# A nanobody interface with a winged helix-turn-helix protein

The target is a winged helix-turn-helix domain-containing protein from Alistipes sp., and the sequence used here may represent one domain of it.

Target sequence: METNGPKNRIRAHFLGGGTLTVLKALDLYSTTELRSVVWRLRQDGYDIRNRRIRIKAADGGLRHVKEYYLFQ

Starting nanobody (VHH) sequence: QVQLVESGGGLVQAGDSLRLSCAASGLTSSINAMGWFRQAPGREREFVASIRRNGRTNYGTDSVKGRFAISRDNAKNTMYLQMNSLKPEDTAVYYCAAFVRGPRGPIEPYWGQGTQVTVSS

Predicted structure:
Amino acid sequence: METNGPKNRIRAHFLGGGTLTVLKALDLYSTTELRSVVWRLRQDGYDIRNRRIRIKAADGGLRHVKEYYLFQ
Amino acid sequence: QVQLVESGGGLVQAGDSLRLSCAASGLTSSINAMGWFRQAPGREREFVASIRRNGRTNYGTDSVKGRFAISRDNAKNTMYLQMNSLKPEDTAVYYCAAFVRGPRGPIEPYWGQGTQVTVSS
Repeated sequence: METNGPKNRIRAHFLGGGTLTVLKALDLYSTTELRSVVWRLRQDGYDIRNRRIRIKAADGGLRHVKEYYLFQ
Repeated sequence: QVQLVESGGGLVQAGDSLRLSCAASGLTSSINAMGWFRQAPGREREFVASIRRNGRTNYGTDSVKGRFAISRDNAKNTMYLQMNSLKPEDTAVYYCAAFVRGPRGPIEPYWGQGTQVTVSS
């Protein structure tokens, strides 16, 4: 039976049209491994791209972070 | 809840074509995308193809690209996989999946029970 590990959940997120940042992956999927998961998904042939966005950090400062998405 | 029923599998010879179908029922308005995966004995489940509600598609490896075509009939809530020029390496259980967004934002897959495709040489 296929397990519901972080890679499988993140794959489903992208296939379902979702986007992720490292913080969003931690929030939604309890994983700190988004970057390594994206690398593995790219090796499997998924066209996952990134873009730079600004988010407001907990301390109120602005941060530039990568947002990952499945290109279509 | 979403329920998925696959059909169209079978035993064919190399070079033949098959069309798989996946009918979705239940809370189908929540399905953002659908797809096909396959699993051969002793191997991990492999992505074959997916299609978004807006019709955009993604395909797995280059070995299926150009031979397989995914499509969707939104009126029937049914997804199809046209498989042409079948090879023994395509032998697997083919699983339909639906990708549904939950209220907090996580996206969860729902799986069918699978349909066997066997390609003899």

The site on the target combines helical residues, including R11, A12, H13, L15, G16, L28 and Y29, with L70 on a strand and loop residues such as G17, G45, Y46 and Q72. Numbering is sequential along each chain and follows no antibody scheme. Below, residues belong to the binder unless identified as the target's.

All structures and differences in binding are computed predictions, with no measurements behind them. Each variant is built on and compared with the baseline, the best design up to that point.

## CDR1, CDR2 and the surface around target L15

The first variant combines N32R, R56V and N58V. In the starting design, N32 in CDR1 rests on target G16 and hydrogen-bonds to its backbone, while R56 and N58 in CDR2 lie against target Q72 and L70, respectively. Predicted binding is about the same, and the baseline is kept. Both valines preserve the earlier packing, but R32 only grazes target G16, and R52 loses its hydrogen bond to target Q72. None of the three original side chains appears indispensable in this pose.

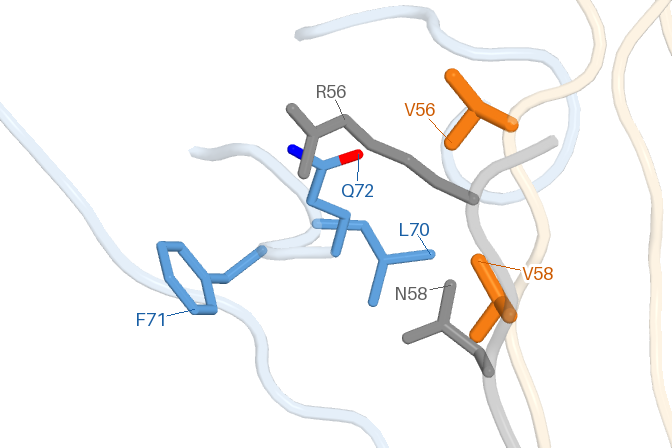
N58V and R56V beside target L70, F71 and Q72, with old side chains in gray, new ones in orange and target residues in blue. Throughout, dashed lines are the polar contacts of just the one model drawn; only those that persist from model to model count as bonds in the text.

R56K is next paired with F99A. R56 contacts target Q72, and the ring of F99 in CDR3 covers target A12, L15 and G16. The variant ranks far worse, and no reliable binding pose emerges. Lysine preserves the positive charge whereas alanine removes a whole ring from a nonpolar patch, so F99A is the likelier cause.

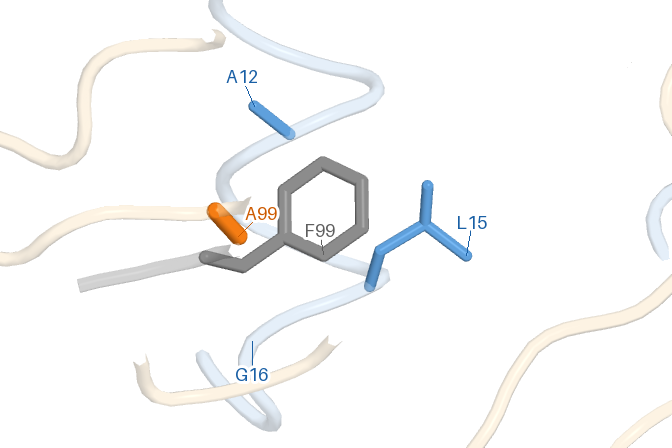
F99A with target A12, L15 and G16.

N32H and F99V together alter two residues that meet target G16, with F99 also reaching target A12 and L15. Predicted binding is much weaker, and the nanobody cannot be placed with confidence. Valine is hydrophobic but may be too short to replace the ring, although the histidine could also contribute.

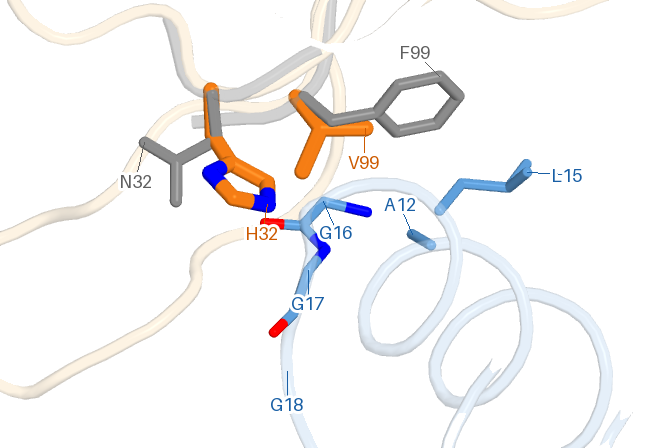
F99V and N32H overlaid on the baseline pose, near target A12, L15, G16 and G17.

Another variant carries N32S, A33H and G105R. N32 bonds to the backbone of target G16, A33 lightly touches target L15 and G16, and G105 in CDR3 skims target H13, L28 and Y29. This is a far poorer predicted binder, with no dependable pose. One interpretation is that histidine and arginine crowd places where small residues let the chains approach closely.

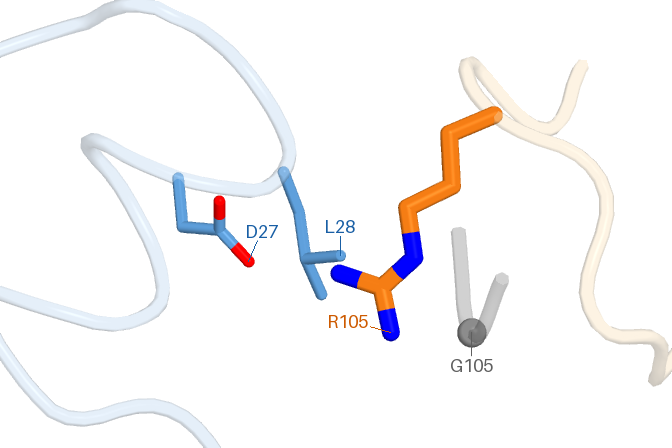
G105R overlaid on the baseline pose, beside target D27 and L28.

## The edge at target Y46, L70 and Q72, and the adjoining helix

R52L and N58Y both fall in CDR2. R52 lies against target G17 and Q72 and hydrogen-bonds to the latter, while N58 contacts target L70. The variant is predicted to bind better and becomes the baseline. In a shifted pose, L52 meets target L70 and Q72, and Y58 reaches target G45 and Y46. Target L15 gains a backbone hydrogen bond from N32 and a contact with A33, but parts from framework residues F37 and F47. Added nonpolar and aromatic packing plausibly explains the gain, though neither change is tested alone.

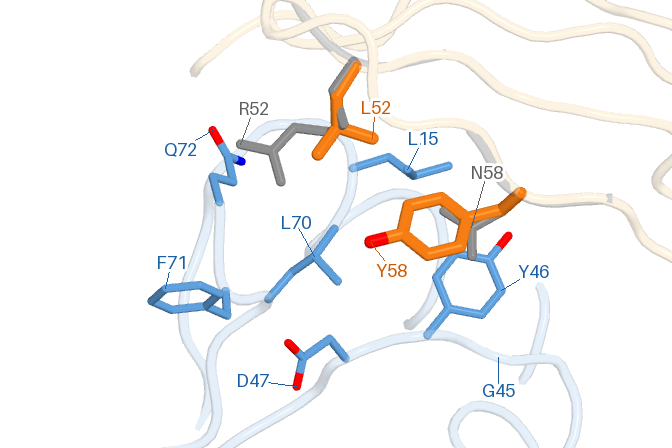
R52L and N58Y near target G45, Y46, L70 and Q72, with the earlier binder overlaid on the new pose.

N32F, F99L and P106E are then introduced together. N32 contacts target L15 and G16 and bonds to the former's backbone, F99 covers target A12 and L15, and P106 rests on target L28 and Y29. The result is expected to be a much weaker binder, and its pose is uncertain. Losing the amide's hydrogen bond, removing the ring at 99 or placing a charge by a hydrophobic patch could each be responsible.

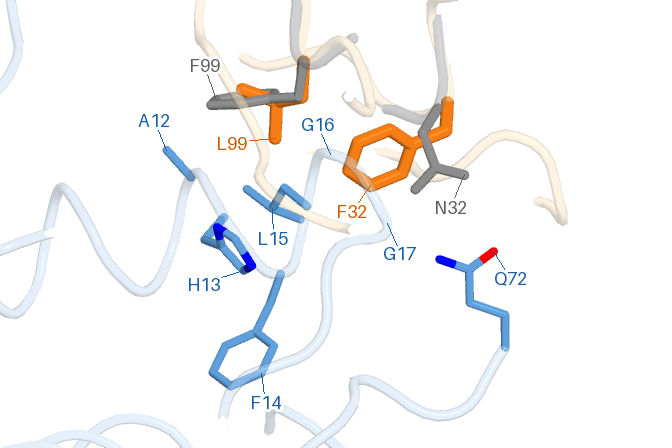
N32F and F99L overlaid on the baseline pose, with target A12, L15, G16 and Q72.

The changes N54S and G102R affect residues with only glancing contacts, to target Q72 and G16, respectively. This variant ranks better, and both changes are carried forward. S54 hydrogen-bonds to the backbone of target Q72, as does R56, which also meets target F71. Y58 adds a contact with target L70. R102 has no persistent partner, so a closer fit of CDR2 around the small serine is the more visible explanation, although an indirect effect of the arginine remains possible.

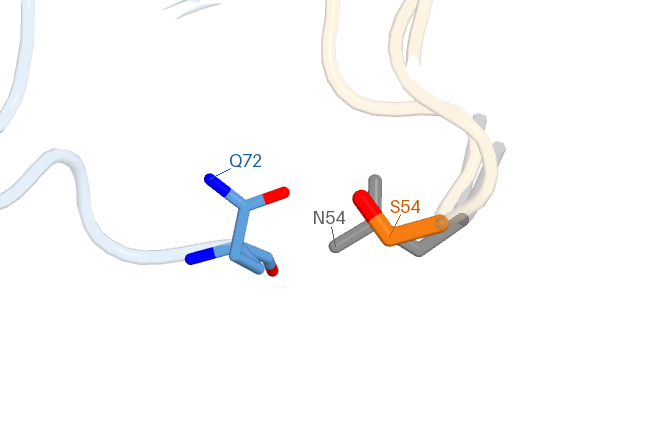
N54S beside target Q72.

L52V, F99N and G105V span CDR2 and CDR3. L52 lies against target L70 and Q72, F99 covers target A12 and L15, and G105 brushes target H13 and L28. Predicted binding is far weaker, with no trustworthy model of the complex. A polar amide probably suits the patch under F99 poorly, while the valines may shorten the reach of position 52 and restrict the loop at 105.

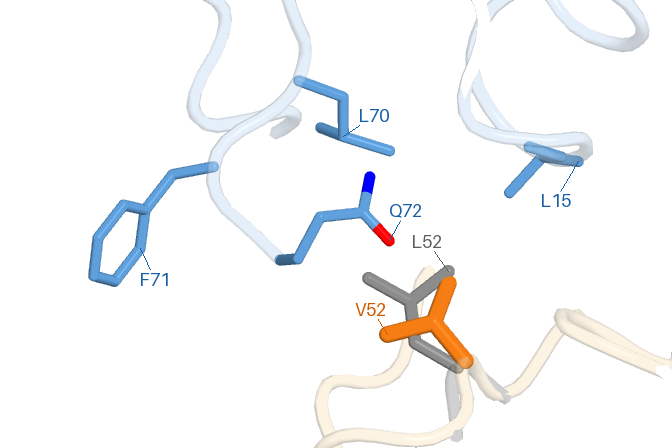
L52V overlaid on the baseline pose, near target L15, L70, F71 and Q72.

N32I and S54H replace two hydrogen-bonding residues. N32 bonds to target Q72 and the backbone of target L15, and S54 bonds to the backbone of target Q72. The variant is predicted to bind much worse and has no well-defined pose. Isoleucine cannot reproduce the amide's bonds, and histidine may be too bulky for the serine's place.

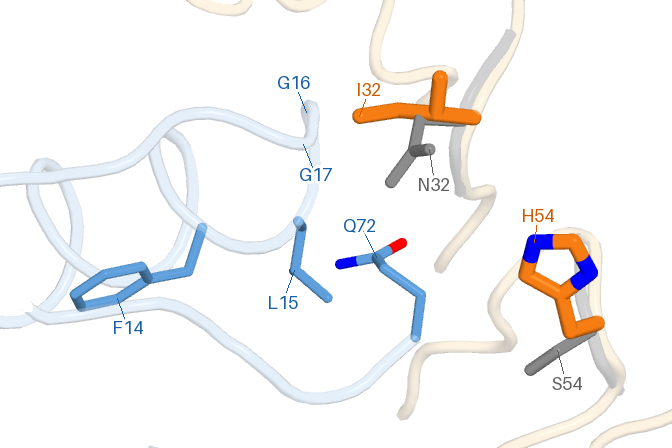
N32I and S54H overlaid on the baseline pose, with target L15, G16 and Q72.

Y58Q and F99M exchange two aromatic residues for flexible ones. Y58 contacts target G45, Y46 and L70, and F99 contacts target A12 and L15. The pair ranks far worse. Of the tyrosine's partners, Q58 retains only target Y46, whereas M99 keeps both of the phenylalanine's. Reduced coverage at 58 is a likely cost, and methionine may also fit less snugly than a ring.

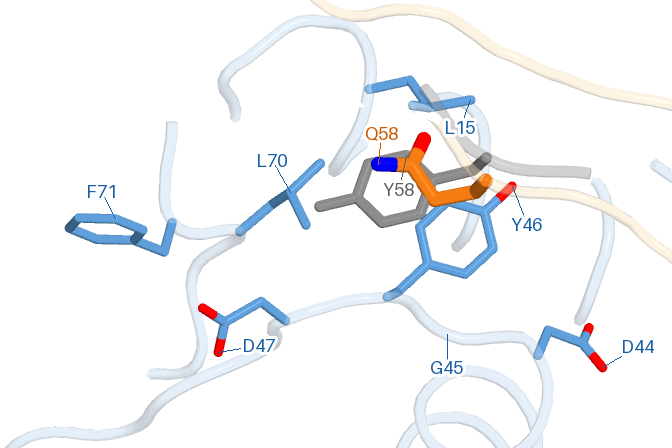
Y58Q with target L15, G45, Y46 and L70.

F99I is combined with E108T. F99 sits on target A12 and L15, while E108, salt-bridged to target R9 in the starting design, now only brushes it. This is a much poorer predicted binder. I99 reaches the same partners and T108 has no lasting contact, but the pose shifts. N32 loses its bond to target Q72, S50 leaves target L15, and L52 leaves target L70. The shape of residue 99 may therefore influence how the other loops settle.

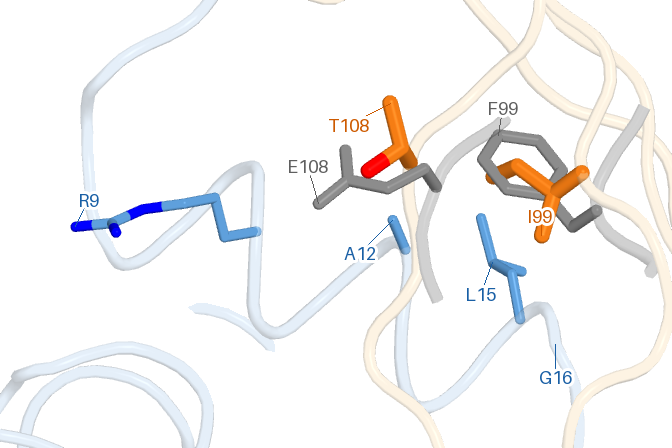
F99I and E108T with target R9, A12, L15 and G16.

## CDR2 and the CDR3 contacts near target L28

S50G, R56L and G105L form the next variant. S50 contacts target L15, R56 lies on target F71 and bonds to the backbone of target Q72, and G105 skims target H13 and L28. Predicted binding is weaker. G50 makes no stable contact, and both leucines touch the target only lightly. R101 gains a backbone hydrogen bond with target G16 and P106 meets target L28, but these apparently do not offset the losses in CDR2.

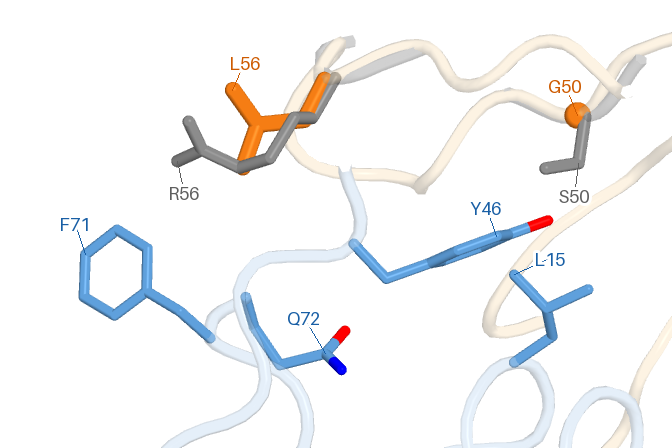
R56L and S50G with target L15, Y46, F71 and Q72.

L52R and Y58N restore two starting residues, accompanied by P106G. In the baseline, L52 contacts target L70 and Q72, Y58 contacts target G45, Y46 and L70, and P106 rests on target Y29. The variant ranks worse. The pose shifts, with N32 bonding again to the backbone of target G16 in place of target L15. R52 hydrogen-bonds to target Q72 and the backbone of target L70, N58 keeps only target L70, and G106 makes marginal contacts. This is consistent with packing by leucine and tyrosine outweighing the arginine's polar bonds, though a more flexible CDR3 may also matter.

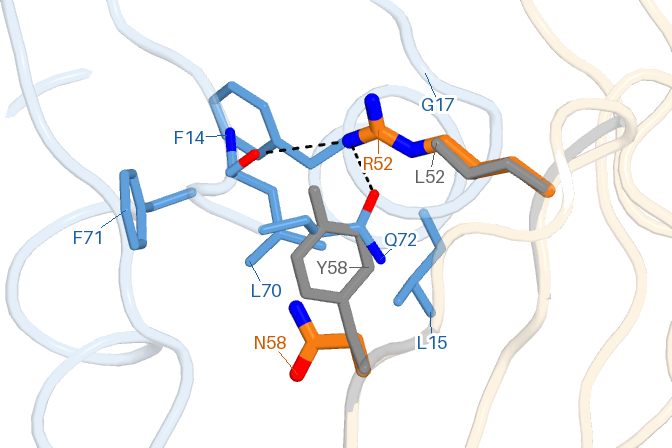
L52R and Y58N near target G17, L70 and Q72, with the earlier binder overlaid on the new pose.

P106L, E108S and P109E all lie in CDR3. P106 contacts target Y29, E108 grazes target R9, and P109 has no steady partner. The variant is expected to be a stronger binder and becomes the baseline. L106 rests on target L28, S108 has no persistent contact, and E109 just reaches target A12. Elsewhere, L52 and Y58 both gain target L15 and the backbone of framework R45 bonds to target N8, while S54 loses its bond to target Q72. Leucine suits its nonpolar partner, and removing two prolines may let the loop settle differently, but the contributions cannot be separated.

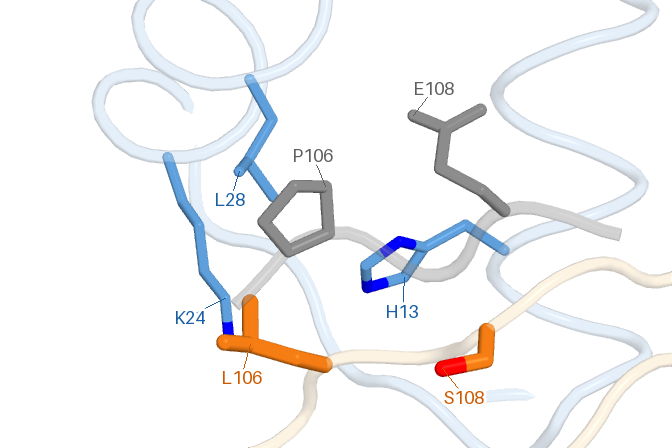
P106L and E108S with target H13, K24 and L28, with the earlier binder overlaid on the new pose.

S54H is next paired with L106E. S54 now barely reaches target Q72, and L106 lies against target L28. Predicted binding is much weaker. H54 has no stable contact, E106 lies on target L28 and Y29, and a shift in pose separates N32 and A33 from target L15. A carboxylate is probably costly on this hydrophobic patch, although S54H also appears in an earlier variant that ranks far worse.

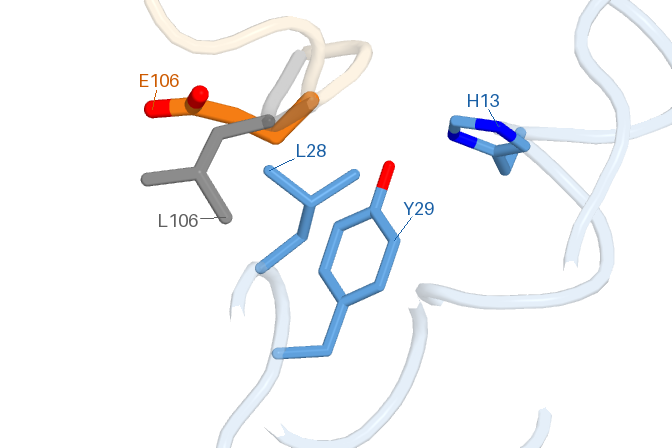
L106E near target H13, L28 and Y29, with the earlier binder overlaid on the new pose.

Y58L and S108V change one residue that contacts target L15 and Y46 and another with no lasting contact. The variant is predicted to bind far worse and cannot be positioned reliably. Loss of the tyrosine ring is the more direct explanation, though valine could disturb the CDR3 conformation.

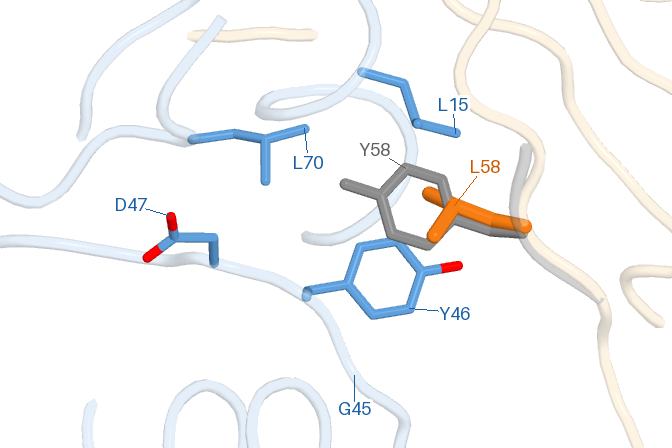
Y58L overlaid on the baseline pose, with target L15, G45, Y46 and L70.

## The interface as a whole

The best design carries R52L, N54S, N58Y, G102R, P106L, E108S and P109E. It is a far better predicted binder than the starting nanobody, and its interface is modelled with confidence.

Final sequence: QVQLVESGGGLVQAGDSLRLSCAASGLTSSINAMGWFRQAPGREREFVASILRSGRTYYGTDSVKGRFAISRDNAKNTMYLQMNSLKPEDTAVYYCAAFVRRPRGLISEYWGQGTQVTVSS

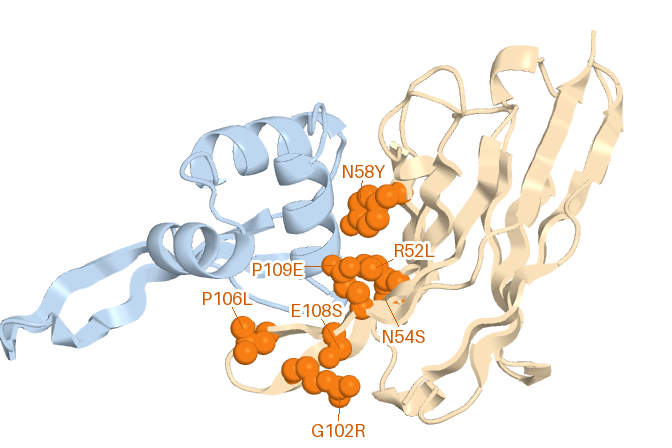
The whole final complex, with the target in pale blue, the binder in pale orange and side chains that differ from the start as orange spheres.

The predictions favor a binder that surrounds target L15, here with A33, S50, L52, Y58 and F99. Aromatic rings appear especially useful, with phenylalanine at 99 over target A12 and L15 and tyrosine at 58 against target L15 and Y46. Every variant that replaces F99 ranks far worse, even with another hydrophobic residue, although each also carries other changes. Nonpolar side chains suit the neighboring patches, with L52 on target L70, L106 on target L28, and I107 on target H13 and G16.

Around this packing, the favored design forms hydrogen bonds that involve backbone groups. N32 bonds to the backbone of target L15, and R56 to that of target G45. The CDR3 backbone engages target G16 through R101, target K24 through R104, and target H13 and T19 through G105. As far as combined changes can show, the predictions favor keeping asparagine at 32, arginine at 56, small residues at 33 and 54, and glycine at 105. They disfavor removing either aromatic ring, adding bulk where the loops approach the target closely, and placing glutamate against target L28 and Y29.